# Side-chain requirements for a nanobody against a Barstar family protein

The surface covered by the nanobody was a largely helical face of a Barstar family protein from an Erysipelotrichia bacterium, where acidic side chains lay among aromatic and aliphatic ones. Every structure was predicted, and every binding outcome was computed from those models rather than measured.

Target sequence: MNIYILNGKMFTTKKEAYSYLKRILPLPTYFSNNLDSLYDCLVDYLQNATIILINQKDLLDNLNDYGKNIIDVFEDVTKNVENFTFIKQ

Starting nanobody (VHH): QVQLQESGGGLVQPGGSLRLSCAASGSNFRLYIMGWYRQAPGKQREQVATIMRYEGTEYADSVKGRFTISRDNAKNTVYLQMNSLKPEDTAVYYCNAYNPVVRLGGETSWGQGTQVTVSS

Predicted starting complex, target first:
């Protein structure tokens, strides 16, 4: 089981969000810096993982609707991947 | 599985506009890749537009710049805005839902179609 902590304060722009996600999560090199690629990569490569998002308000304040969509991706992956857990704090 | 019902077809003059809607019922609409396809008499069904789960879209070359696909996950609905319509756009338009995820056992669903006729 792997635990990954994501800090919402680091999601300052769309570009920085993807730079940050690539630094923290073990995403494959073909990851394409968009929400659809993020969903596919999480489904394919992050089984048996716990993702903890702290400071979700900062994520939402910085990215607005796009930030909500990022959160939705993680929530949607829990519906399709066994032993994938997403916790918001 | 989702069930799909198209609406919004009709008769329109060249240069006119129509907006097609596809209402989906069933669960997990947000997880489906949605699309519009069309079939003219005597021709093969062809892709018109596809919208990914979150942000990607793809269009046939023949409709780029004239048609726009969109989705509203709160209403479980996908739309096709068709502008600058031409006689060659005349066809039955079909809504499609596709979920390739292995855990759900990859699935596809088709609507029953709505007729679009572009004629003087």
């Amino acid at each position: 089981m792997n635990i990954y902590i994501l800090n919402g304060k680091m999601f300052t722009t769309k570009k920085e969000a993807y730079s940050y996600l690539k630094r923290i999560l073990p995403l494959p090199t073909y990851f394409s810096n968009n929400l659809d690629s993020l969903y596919d990569c999480l489904v394919d490569y992050l089984q048996n993982a716990t993702i903890i998002l702290i400071n979700q308000k900062d994520l939402l304040d910085n990215l607005n609707d796009y930030g909500k969509n990022i959160i939705d991706v993680f929530e949607d992956v829990t519906k399709n991947v066994e032993n994938f857990t997403f916790i918001k704090q | 599985q989702v069930q799909l019902q198209e609406s919004g077809g009709g008769l329109v003059q060249p240069g006119g506009s129509l907006r097609l809607s596809c209402a989906a019922s069933g669960s997990n609409f947000r997880l489906y890749i949605m699309g519009w396809y069309r079939q003219a008499p005597g021709k093969q069904r062809e892709q018109v537009a596809t919208i990914m789960r979150y942000e990607g879209t793809e269009y046939a070359d023949s409709v780029k710049g004239r048609f726009t696909i969109s989705r509203d996950n709160a209403k479980n609905t996908v739309y096709l805005q068709m502008n600058s319509l031409k006689p060659e756009d005349t066809a039955v338009y079909y809504c499609n839902a596709y979920n390739p995820v292995v855990r759900l056992g990859g699935e596809t669903s088709w609507g029953q179609g709505t007729q679009v006729t572009v004629s003087s």

Residues are numbered sequentially along each chain, not by an antibody scheme. In the starting model, the binder's CDR2 lay against target L35, D36, Y39, D40 and V73. CDR1 met target D72 and D76, and CDR3 reached target N80 and V81.

All substitutions were in the binder. Each variant was built on and compared with the parent, the best design up to that point, and its substitutions were carried forward only if it became the new parent.

## 1. Y54→F/L104→N

This pair was predicted to diminish binding. In CDR2, Y54 had packed against target L35, D36, Y39 and V73 while hydrogen bonding to target D76. Phenylalanine kept the packing but, lacking the hydroxyl, lost that bond. In CDR3, L104 had only grazed target N80, and asparagine made no lasting contact. The missing hydroxyl was the likelier cause, though it was not tested alone.

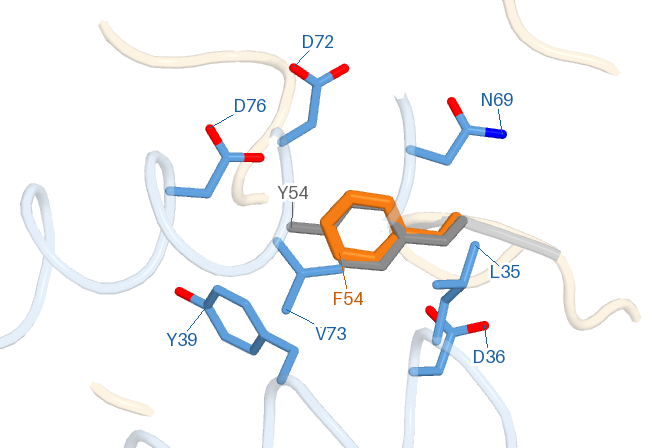
Y54→F near target L35, Y39, V73 and D76, with the old side chain gray, the new one orange and target residues blue. Here and below, any dashes link polar atoms that lie close in one sampled model; a bond that most other predictions lack is treated as absent in the text.

## 2. R30→Y/L104→M

With these substitutions, computed binding went down. R30 in CDR1 had formed salt bridges with target D72 and D76. Tyrosine lay against target D76 and K79 but could not pair charges, and the binder's L31 also left D76. Methionine at 104 made no stable contact. The salt bridges were probably worth more than relief from arginine's proximity to the positive target K79.

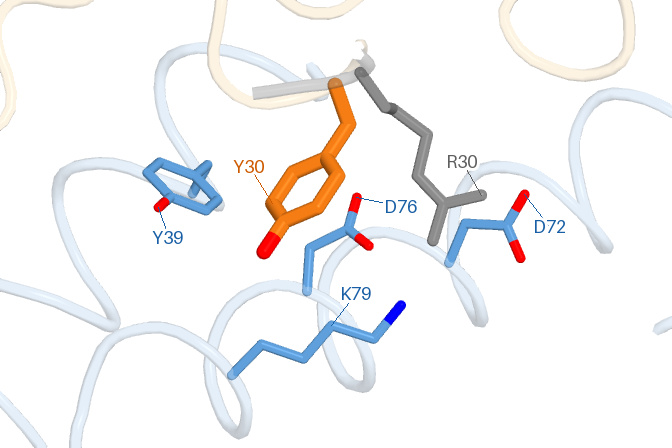
R30→Y with target D72, D76 and K79.

## 3. N28→K/E55→T/G56→L/R103→L

Together, these were predicted to impair binding severely, and no reliable complex could be modelled. In the parent, E55 had hydrogen bonded to target Y66 and the backbone of target L35, while the G56 backbone bonded to target D36. A shorter residue at 55 and a bulky one at 56 may have disturbed this arrangement. However, N28 had brushed target K79 and R103 had rested on target V81, so the cause could not be localized.

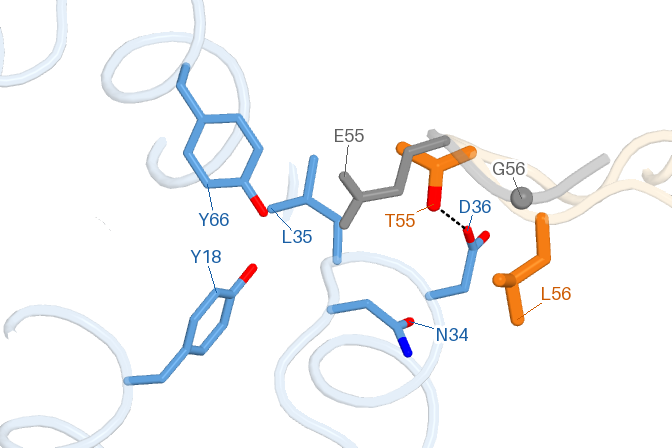
E55→T and G56→L with target N34, L35, D36 and Y66.

## 4. P100→S/V101→G/V102→R/G106→P

This set was predicted to boost binding, and it became the parent. All four positions lay in CDR3. V102 had made no sustained contact, whereas arginine reached target Q47 and formed a backbone-to-backbone hydrogen bond with target N80. Glycine at 101 gave up most of valine's packing on that asparagine, and positions 100 and 106 remained without steady contacts. The altered glycine and proline pattern may have let the loop sit better, but no substitution could be credited individually.

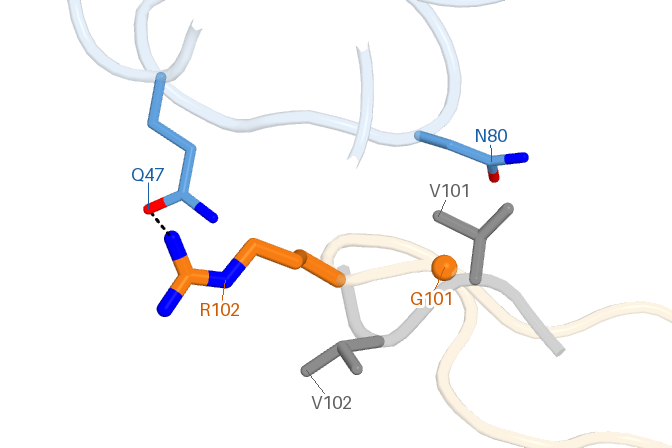
V102→R and V101→G with target Q47 and N80, the old binder superimposed on the new pose.

## 5. M52→L/R102→T

Computed binding was essentially unchanged by this pair, and the parent was kept. Leucine at CDR2 position 52 packed against target D36 as methionine had. Threonine at 102 lost the contact with target Q47 and the backbone bond to target N80, which suggested that these added little in this parent.

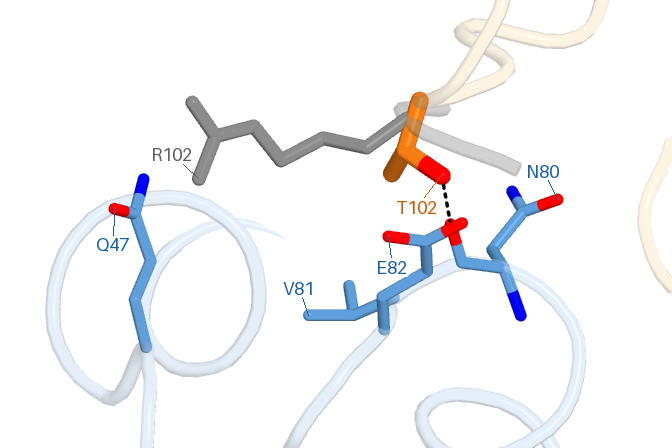
R102→T with target Q47 and N80.

## 6. L31→Y/R53→Y/G56→S/N99→S

The combination was computed to be strongly unfavorable. Tyrosine at CDR2 position 53 retained the backbone bond to target D36 but replaced the salt bridge to target D40 with packing alone. In CDR1, tyrosine at 31 made only glancing contacts where leucine had packed on target D76 and K79, and the binder's R30 lost its salt bridge to target D72. S56 added a hydrogen bond to target D36, while S99 dropped one to target N80. Weaker charge pairing in both loops was a plausible explanation.

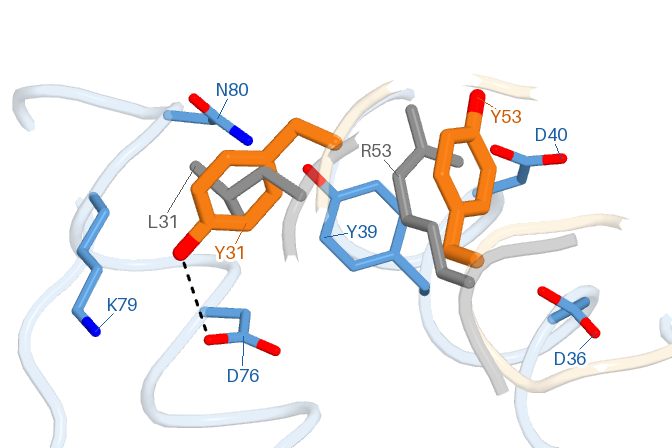
R53→Y and L31→Y with target D36, Y39, D40, D76 and K79.

## 7. L31→E/Y54→R

These substitutions were expected to hurt greatly, and the binder had no dependable placement. Glutamate introduced a negative charge where L31 had lain against the acidic target D76. Arginine removed the ring that had fitted among target L35, Y39 and V73. Either change could have been responsible.

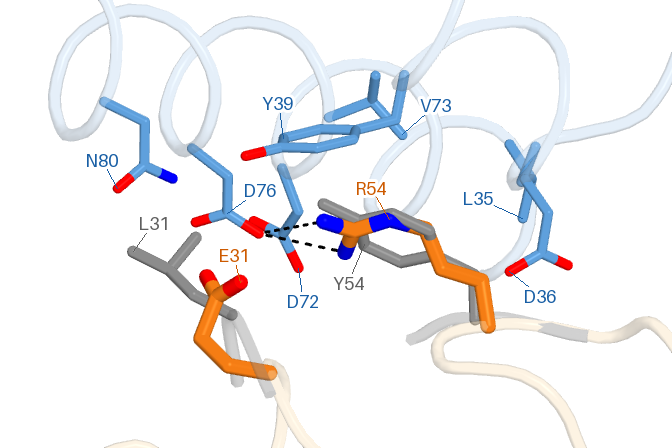
Y54→R and L31→E with target L35, Y39, V73 and D76.

## 8. Y54→R/L104→F

Here computed binding went down sharply, again without a trustworthy pose. L104 had been only marginally in contact with target N80, which pointed to Y54→R as the main cause. Although acidic target residues were nearby, a flexible, charged side chain apparently could not replace an aromatic ring in this partly hydrophobic site.

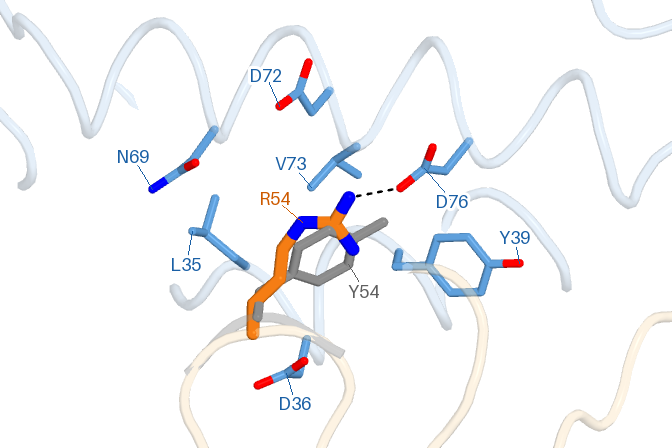
Y54→R with target L35, D36, Y39, V73 and D76.

## 9. Y54→Q/E55→V

This CDR2 pair was predicted to diminish binding greatly, and the models gave no convincing complex. Glutamine could form hydrogen bonds but lacked tyrosine's broad packing face. Valine could not reproduce the side-chain bonds from E55 to target Y66 and the target L35 backbone. The two effects could not be separated.

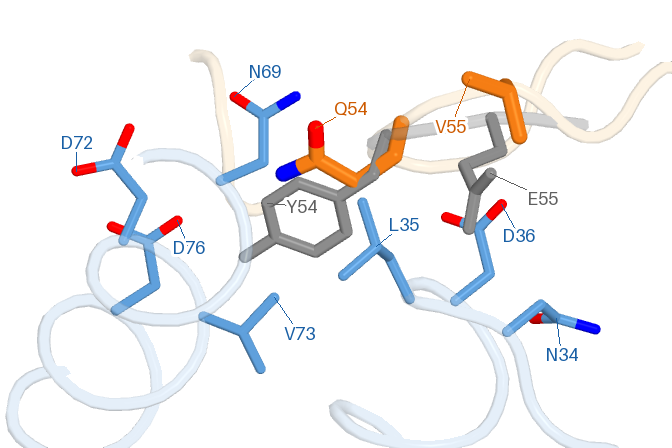
Y54→Q and E55→V with target L35, D36, V73 and D76.

## 10. R30→T/Y54→N/E55→N/R102→Q

These four were computed to be highly unfavorable, leaving the binding mode unresolved. They removed the charge that paired with target D72 and D76, the ring that packed on target Y39, and the carboxylate that bonded to target Y66, as well as the arginine beside target Q47. The replacements were all polar, but probably too short or too weakly interacting to compensate.

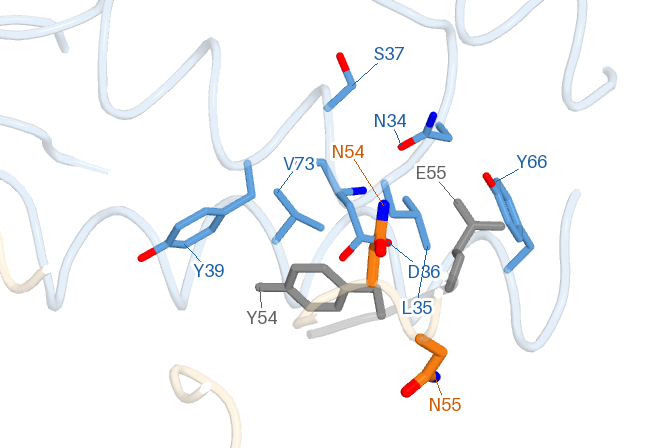
Y54→N and E55→N with target L35, D36, Y39 and Y66, the variant superimposed on the earlier design's pose.

## 11. N99→F/R102→L

This CDR3 pair was predicted to impair binding. Phenylalanine lost the hydrogen bond from N99 to target N80 and only skimmed the surface. Leucine packed on target V43 and Q47, but the backbone bond from 102 to target N80 disappeared. Elsewhere, the binder's R53 gained a salt bridge to target D36 while G56 lost its bond to that residue. The added hydrophobic contact apparently did not offset the losses.

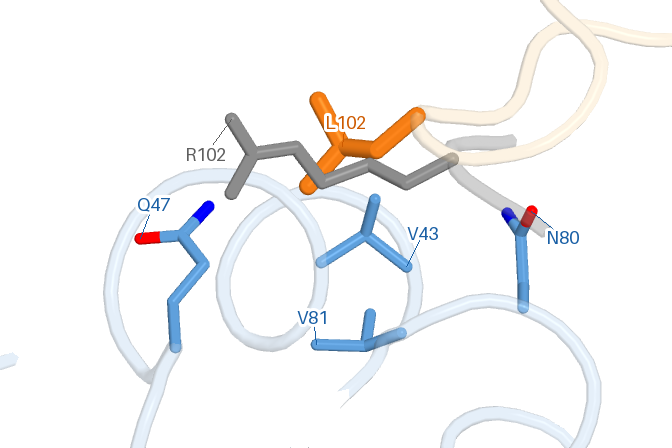
R102→L with target V43, Q47 and N80.

## 12. E58→N/N99→L

With this pair, computed binding went up, and both substitutions passed into a new parent. Neither new residue contacted the target steadily, and leucine even gave up the bond from N99 to target N80. However, the backbones of binder S100 and L104 now hydrogen bonded to that asparagine, suggesting that CDR3 had settled differently. Removing a negative charge from CDR2 might also have suited the acidic surface. Any benefit thus appeared to be indirect.

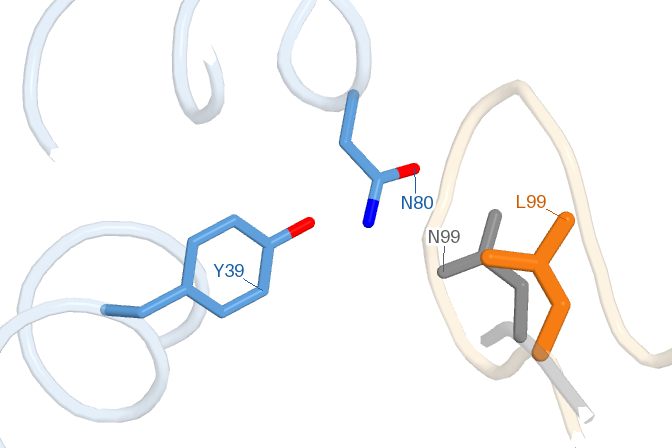
N99→L with target Y39 and N80.

## 13. E55→D/R102→T

These changes were expected to hurt considerably. Aspartate, one methylene shorter than glutamate, lost the hydrogen bonds to target L35, D36 and Y66 and left its charge near the acidic D36. In this parent, R102 had bonded to target Q47, N80 and the backbones of V43 and D44, and threonine kept none of these contacts. R102→T had been tolerated in variant 5, which cast suspicion on the aspartate, although the parent had since changed.

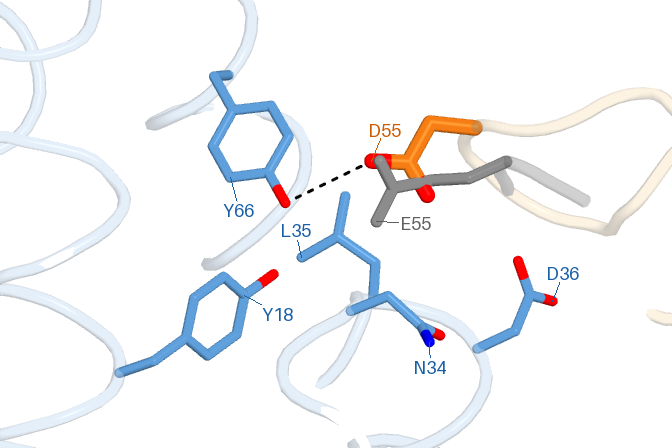
E55→D with target L35, D36 and Y66.

## 14. R53→H/L104→D

The pair was predicted to impair binding markedly, and no pose could be assigned with confidence. Histidine, shorter and mostly uncharged, was poorly suited to replace the salt bridge from R53 to target D40. Aspartate added negative charge where L104 had packed on target K79 and bonded through its backbone to target N80. Both changes plausibly worsened the match to an acidic face.

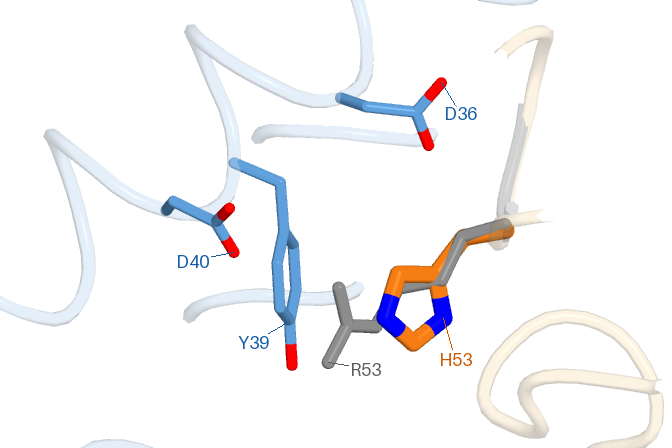
R53→H with target D36, Y39 and D40.

## 15. R53→S/G56→L/G101→Y/L104→I

For this set, computed binding went down steeply. Serine kept the backbone bond to target D36 but lost both the salt bridge to target D40 and the packing on target Y39. L56 was accommodated against target N34 and D36. In CDR3, Y101 only brushed target N80, I104 lost steady contact, and the S100 backbone bond to target N80 disappeared. The result again implicated R53, without isolating it.

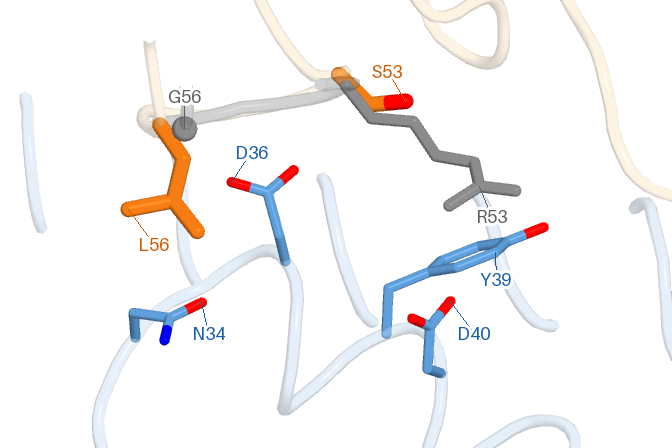
R53→S and G56→L with target N34, D36, Y39 and D40.

## 16. R30→L/R102→W

These substitutions were computed to be very unfavorable. Leucine still touched target D76 but could not form salt bridges to it or to target D72, and the binder's L31 lost its packing as well. Tryptophan made only slight contact with target V43 and D44 in place of arginine's hydrogen bonds. As in variant 2, losing the charge at 30 appeared to loosen CDR1 as a whole.

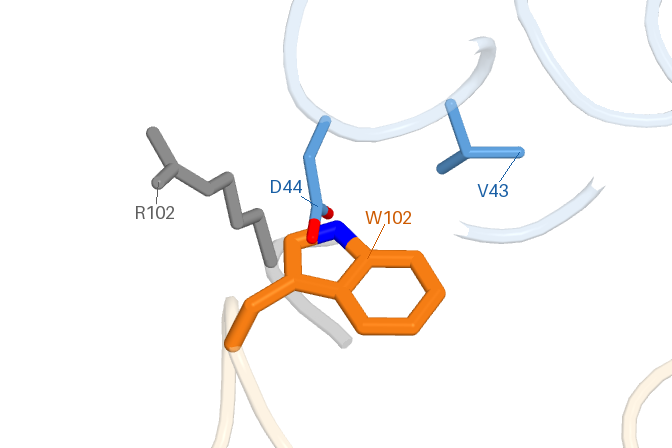
R102→W with target V43 and D44, the old binder superimposed on the new pose.

## 17. G101→T/R103→S

This pair was predicted to diminish binding. R103 had packed on target N80 and E82 and hydrogen bonded to N80 and the target T78 backbone, whereas serine hardly reached the surface. Threonine at 101 added packing on target N80, but the backbone bonds from binder S100 and L104 to that residue were lost. Side-chain packing seemed a poor exchange for this network.

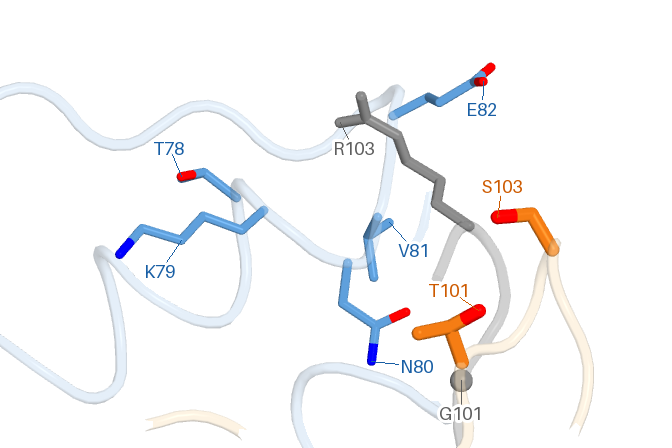
R103→S and G101→T with target T78, N80 and E82.

## 18. G56→S/R102→G

The two substitutions were predicted to improve binding and were carried forward. Serine at 56 lost the backbone bond to target D36, and glycine at 102 shed arginine's hydrogen bonds, including those to target V43, D44 and Q47. The binder's E55 also lost its bond to target L35. In exchange, binder R53 gained a salt bridge to target D36 and the G101 backbone bonded to target N80. A more flexible CDR3 may have seated better, but the contacts alone did not explain the gain.

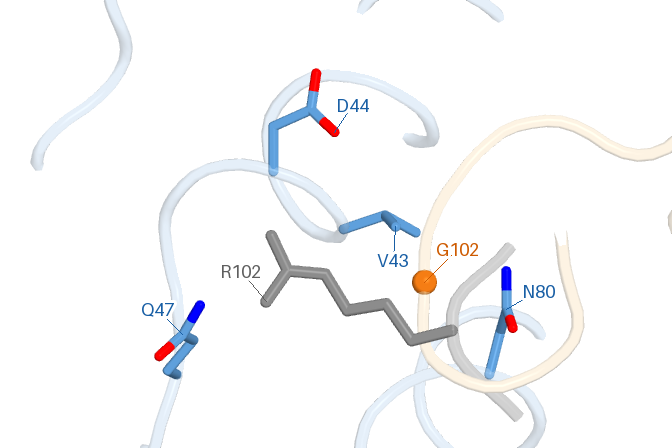
R102→G with target V43, D44, Q47 and N80.

## The resulting design

Variant 18 was the best design overall. It carried G56→S/E58→N/N99→L/P100→S/V101→G/V102→G/G106→P, had a confidently modelled interface, and was predicted to bind far better than the starting nanobody.

Final sequence: QVQLQESGGGLVQPGGSLRLSCAASGSNFRLYIMGWYRQAPGKQREQVATIMRYESTNYADSVKGRFTISRDNAKNTVYLQMNSLKPEDTAVYYCNAYLSGGRLGPETSWGQGTQVTVSS

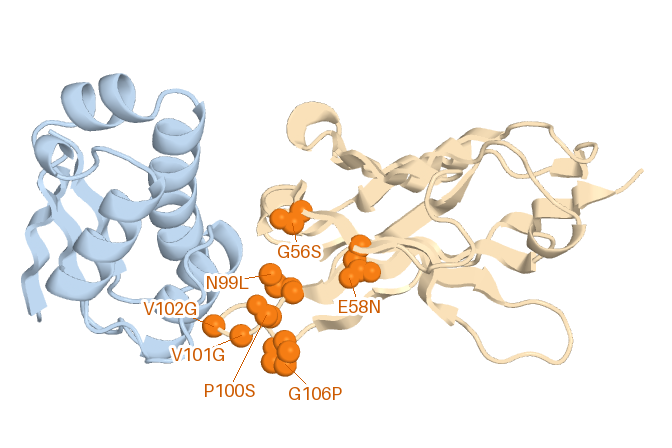
The final complex, with the target pale blue, the binder pale orange and side chains that differ from the start as orange spheres.

## What the predictions favored

Because substitutions were always made in groups, these preferences remained inferences. The predictions favored tyrosine at binder position 54, with its ring among target L35, D36, Y39 and V73 and a hydrogen bond to target D76. They also favored long, positive side chains at the target's aspartates: binder R30 for D72 and D76, and binder R53 for D36 and D40. Leucine suited binder position 31, against target Y39 and D76, and either methionine or leucine appeared acceptable at 52.

In CDR3, the models favored backbone hydrogen bonds to target N80 from binder positions 101, 103 and 104. These accompanied small residues at 100 to 102, with S100 bonding to target D40, and a retained R103 packing on target N80 and E82.

The changes to avoid were loss of the ring or hydroxyl at binder position 54, loss of arginine at 30, 53 or 103, acidic residues at 31 or 104, and bulky hydrophobic residues at 102. Shortening the binder's E55 also accompanied large predicted losses, although it made no steady contact in the final model.